Target, an SCO family protein from Pseudobdellovibrionaceae: MCQGHEWRFQMKYLFLLTMILGHVTFAHDKHTDSLKAGTPLGGTSILQLDSSWKNQKGESVKLTDLRGKNRFVVMLYTRCDTACPLIVEDLKGIATEIDSKNADKVEVSIFSLDSLRESPASLLAFSKKRKLPSQWGLLTSDSDAVAELAAALGVRYKRLQNGDFIHSNVIYFLNKNGEVVAQKEGLKTPRTEFLKQVRKNL

Starting binder, a 118-residue nanobody (VHH): QVQLQESGGGLVQAGGSLRLSCAASAALSDDYFMGWYRQAPGKERAAAAAATSDGTTVAADSVKGRFTISRDNAKNTVYLQMNSLKPEDTAVYYCAAFIEGGSQAEYWGQGTQVTVSS

The site combined an apolar patch around target Thr82, Ala83, Pro85, Leu86 and Leu187 with a strand spanning Asp164 to His167, bordered by Lys129, Lys188 and Arg191. The binder's framework, CDR1 and CDR2 lay against the patch and its charged rim, while CDR3 also hydrogen-bonded to the strand and to the loop around Asp81.

All structures and binding outcomes were computed rather than measured. Residues were numbered sequentially along each chain, not by an antibody scheme. Each variant was compared with the template, the best design up to that point.

## Variant 1: Q104N

Binder Gln104, in CDR3, hydrogen-bonded to the backbone of target Arg79. With Q104N, the target was predicted to be held about as tightly, and the template was unchanged. The shorter amide bonded to target Asp164 instead, so one polar contact apparently compensated for the other.

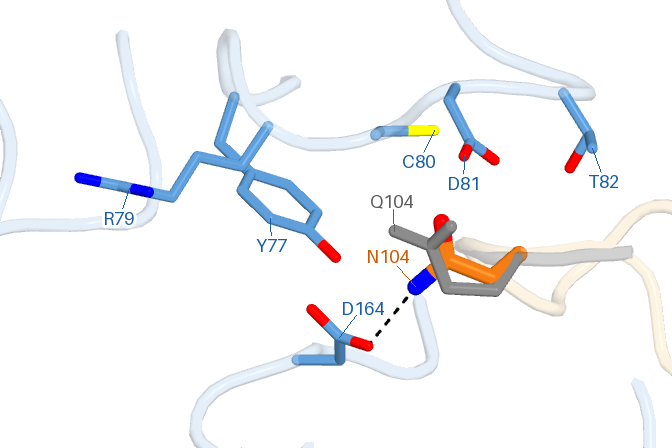
Q104N near target Arg79 and Asp164, with the old side chain gray, the new one orange and target residues blue. The close-ups each come from a single predicted structure, whose polar contacts are dashed; the text counts only contacts that most of the models share.

## Variant 2: G101A

Binder Gly101, in CDR3, formed a backbone-to-backbone hydrogen bond with target His167. In mutant G101A, predicted binding was enhanced, and this variant became the template. Alanine preserved the bond and touched target Ser34. Binder Glu106 and Trp108 settled against target Thr82, although binder Ser103 lost some packing. The methyl group may have filled a small gap while restraining the loop.

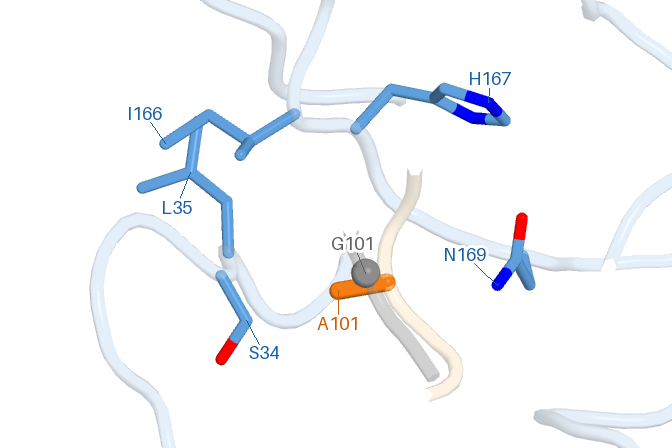
G101A with target Ser34, Leu35 and His167.

## Variant 3: F98W

Binder Phe98, in CDR3, rested on target Thr82, Ala83 and Leu86. Carrying F98W, the binder was expected to attach less firmly, and the replacement was dropped. Tryptophan lost Ala83, while binder Glu100 gave up its contacts with target Gly186 and Leu187 and formed a salt bridge to Lys188. The larger ring probably displaced the neighboring stretch of loop.

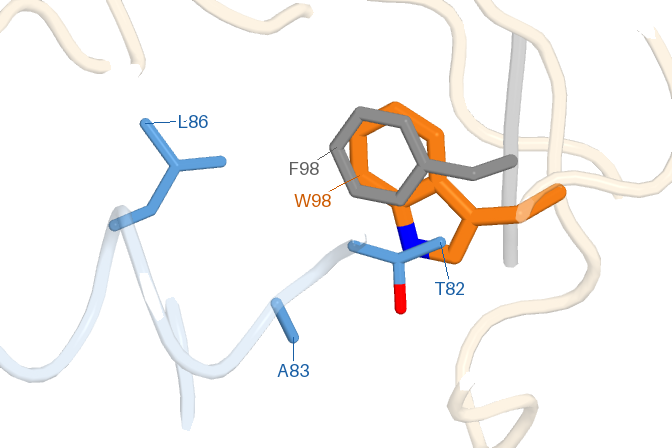
F98W with target Thr82, Ala83 and Leu86.

## Variant 4: D31Y

Binder Asp31, in CDR1, only grazed target His31 and Thr32. For the binder carrying D31Y, the computed association was strongly disfavored, and the template stood. No reliable binding arrangement emerged, which the faint original contacts did not explain.

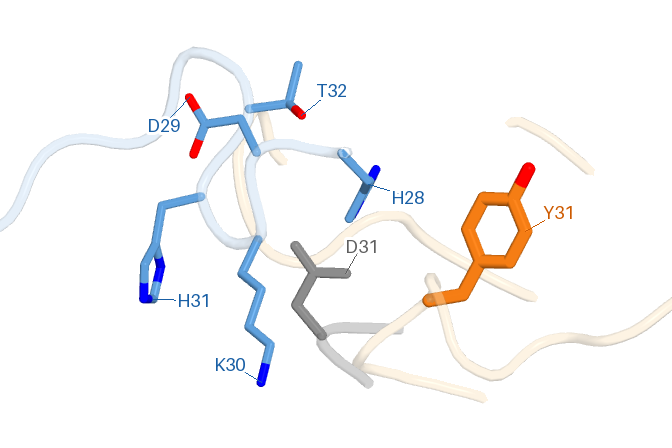
D31Y, laid onto the earlier design's pose, beside target His28 to Thr32.

## Variant 5: G102D

Binder Gly102, in CDR3, made marginal contact with target Phe165. According to the prediction, G102D made the binder far worse at holding the target, and it was rejected. The complex could not be modelled with confidence. A carboxylate may have been costly to bury here, particularly near target Asp81.

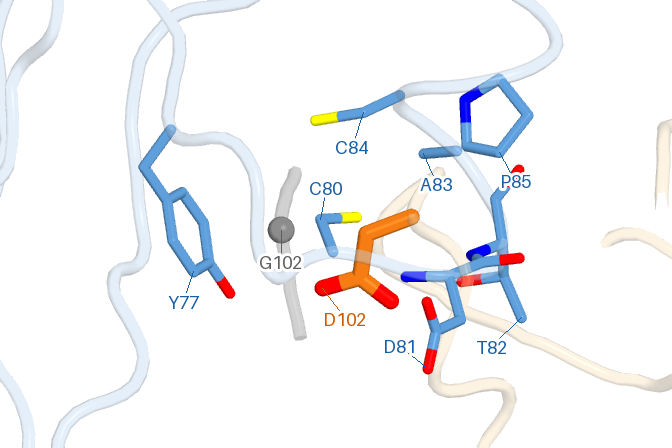
G102D, laid onto the earlier design's pose, near target Tyr77 and Cys80 to Pro85.

## Variant 6: D54E

Binder Asp54, in CDR2, lay at the edge of contact with target Lys188. Bearing D54E, the binder had essentially unchanged predicted affinity, so aspartate was retained. Glutamate was just as loosely associated with the lysine, suggesting that the same charge on a longer side chain added little.

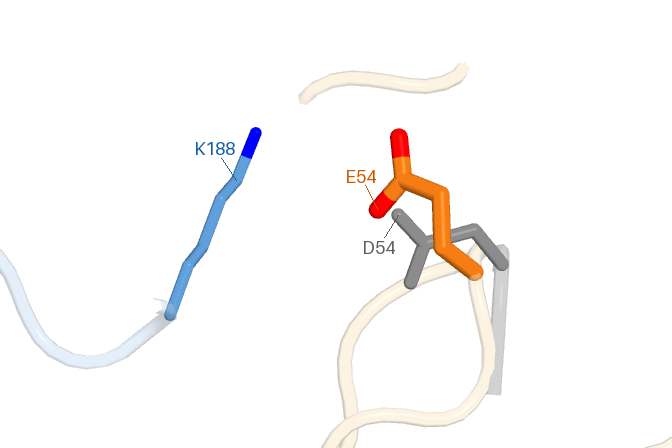
D54E beside target Lys188.

## Variant 7: F98G

F98G removed the binder ring that covered target Thr82, Ala83 and Leu86. The target was predicted to be held much more weakly, and phenylalanine stayed. No dependable pose was found, probably because glycine left the apolar patch uncovered and made CDR3 more flexible.

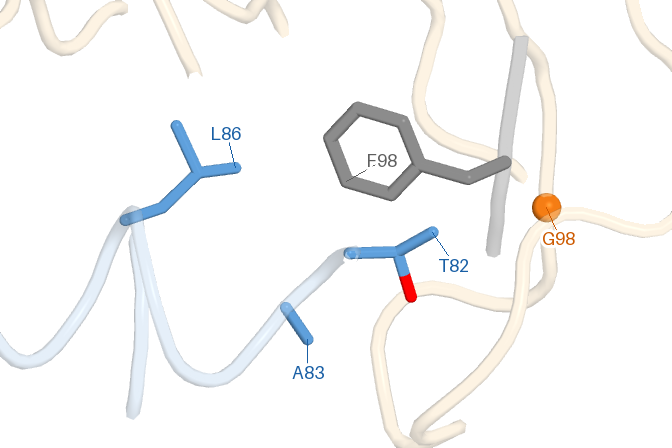
F98G with target Thr82, Ala83 and Leu86.

## Variant 8: F98I

F98I placed a branched aliphatic side chain where binder Phe98 met the same three target residues. In this mutant, modelled binding was sharply diminished, and the replacement was discarded. The binder's placement again became uncertain. Hydrophobicity alone seemed insufficient without the reach and flat face of the ring.

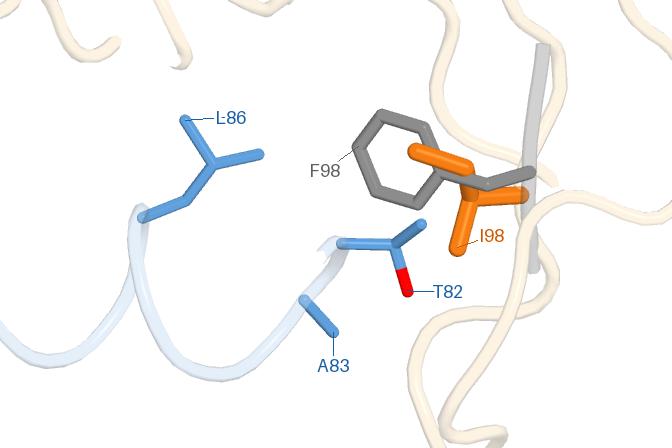
F98I with target Thr82, Ala83 and Leu86.

## Variant 9: A101H

Binder Ala101 touched target Ser34 and shared a backbone hydrogen bond with His167. Carrying A101H, the binder was predicted to attach less firmly, so alanine remained. Histidine kept the bond and reached target Thr32 and Leu35, but binder Glu106 and Trp108 left target Thr82. The imidazole may have been too bulky or polar for this space.

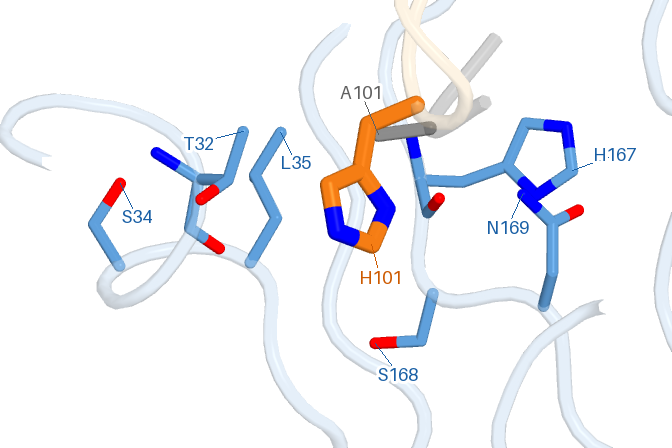
A101H with target Thr32, Ser34, Leu35 and His167.

## Variant 10: D30E

Binder Asp30, in CDR1, had no persistent contact with the target. With D30E, the computed association was heavily disfavored relative to the template, which was kept. Glutamate brushed target Lys188, the binder shifted, and the salt bridge from binder Asp61 to target Arg191 disappeared. The contacts did not reveal why so conservative a replacement moved the binder.

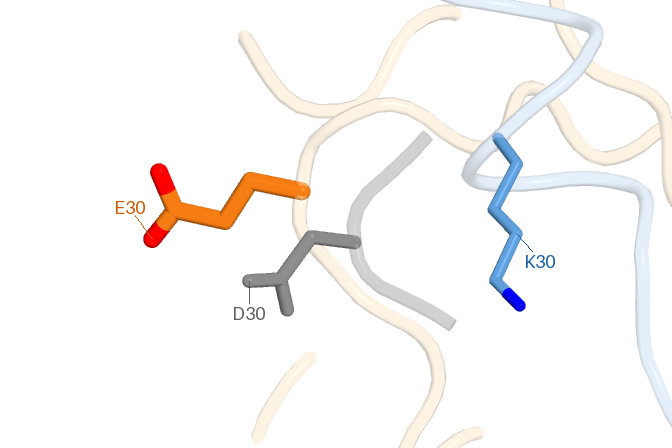
D30E near target Lys30.

## Variant 11: D31H

D31H replaced the binder aspartate that skimmed target His31 and Thr32. The prediction rated this binder much worse at holding the target, and it was set aside. Histidine made only glancing contact with target Ser34 and Lys188. In the shifted pose, binder Asp61 lost target Arg191 and approached the like-charged Glu89. Taken with D31Y, this suggested that a small acidic residue helped to position CDR1.

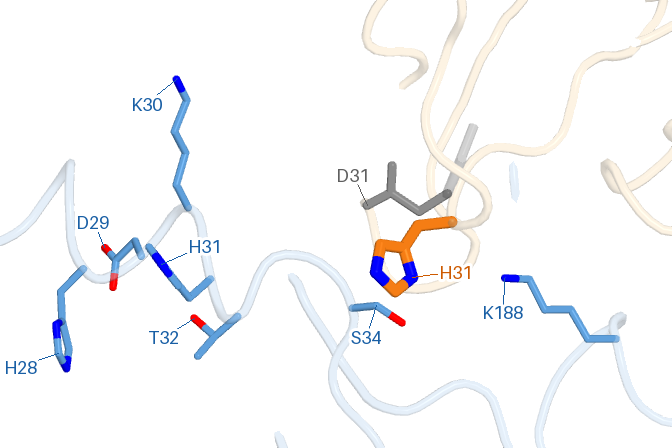
D31H with target His28 to Thr32, Ser34 and Lys188.

## Variant 12: F33L

Binder Phe33, in CDR1, lay against target Leu187 and Lys188. Bearing F33L, the binder was expected to bind far less strongly, and the template was unchanged. No trustworthy complex was obtained. Leucine presumably could not match the ring's coverage of Leu187 and the aliphatic stem of Lys188.

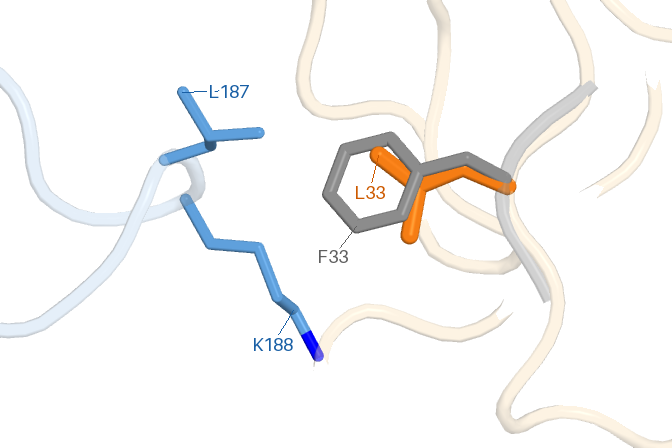
F33L, laid onto the earlier design's pose, with target Leu187 and Lys188.

## Variant 13: F98M

F98M offered target Thr82, Ala83 and Leu86 a flexible thioether in place of the binder's phenyl ring. With this replacement, the predicted hold on the target was much weaker, and it was not adopted. The pose was again unresolved. Together, the replacements here implied a need for a rigid aromatic group of phenylalanine's size.

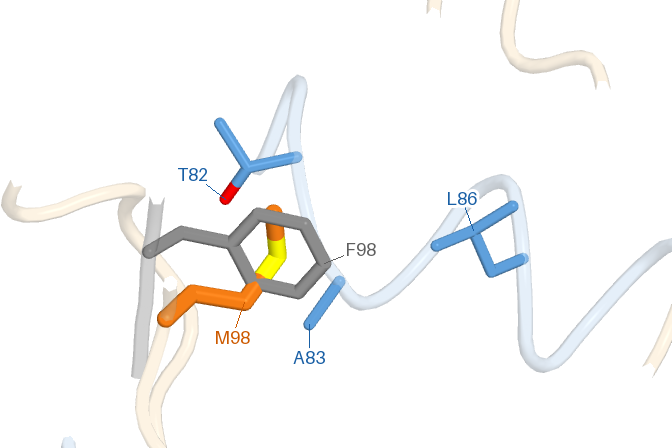
F98M with target Thr82, Ala83 and Leu86.

## Variant 14: G102Y

G102Y added a phenolic ring where binder Gly102 had scarcely reached target Phe165. In this mutant, computed binding was enhanced, and it became the template. The pose shifted, and tyrosine packed against target Ile166 while its backbone bonded to Thr82. Binder Ser103 regained target Tyr77 and Cys80, as binder Glu106 and Trp108 withdrew from Thr82. The same backbone bond and exchange of packing had appeared with D54E without benefit, so the ring on Ile166 was the likelier cause. Given G102D, the position seemed to accept bulk more readily than negative charge.

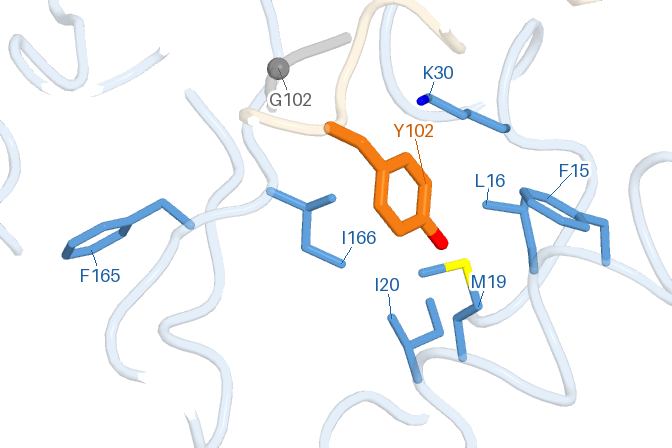
G102Y with target Lys30, Phe165, Ile166 and residues from Phe15 to Ile20.

## Variant 15: T52A

Binder Thr52, in CDR2, packed against target Lys188. Carrying T52A, the binder was predicted to attach more firmly, and this variant became the template. Alanine kept the contact, perhaps accommodating the lysine's stem more easily. The other changes did not explain the gain: binder Glu44 lost a salt bridge to target Lys129, and binder Lys43 approached the like-charged target Lys131.

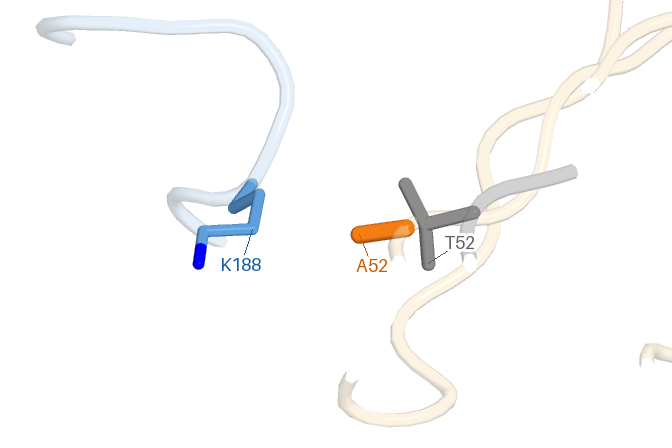
T52A beside target Lys188.

## Variant 16: A101V

Binder Ala101 now rested on target Leu35 and retained its backbone bond to His167. For the binder carrying A101V, the predicted association was on par with the template, so alanine was kept. Valine preserved both contacts and added packing on target Thr32 and His167. A small aliphatic group apparently sufficed, with no return on the extra surface.

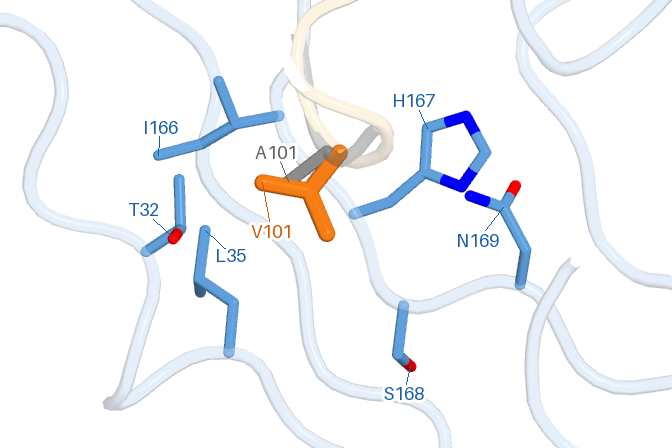
A101V with target Thr32, Leu35 and His167.

## The final design

The best design carried T52A/G101A/G102Y. Its interface was modelled with confidence, and its predicted binding far exceeded that of the starting nanobody.

Final sequence: QVQLQESGGGLVQAGGSLRLSCAASAALSDDYFMGWYRQAPGKERAAAAAAASDGTTVAADSVKGRFTISRDNAKNTVYLQMNSLKPEDTAVYYCAAFIEAYSQAEYWGQGTQVTVSS

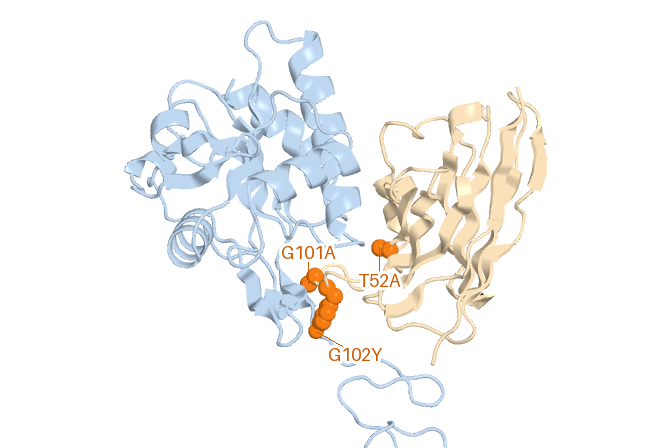
The final complex, with the target pale blue, the binder pale orange and side chains that differ from the start as orange spheres.

The predictions favored phenylalanine at binder positions 33 and 98, which in the final model covered target Leu187 and Lys188, and Thr82 and Leu187, respectively. In CDR3, they favored alanine or valine at 101, beside target Leu35, and tyrosine at 102, against target Ile166 and Lys30. Backbone hydrogen bonds from binder residues 100 to 103 fastened this loop to target Asp81, Thr82, Phe165, His167 and Asn169. Alanine was preferred to threonine at binder position 52, next to target Lys188, while either acid served at 54 and either amide at 104. Binder Tyr37, Ala47, Val58 and Asp61 also contributed contacts, but were never varied.

The predictions disfavored leucine at binder position 33, every tested alternative at 98, histidine at 101 and aspartate at 102. They also favored leaving binder Asp30 and Asp31 in place, although neither made substantial contact with the target.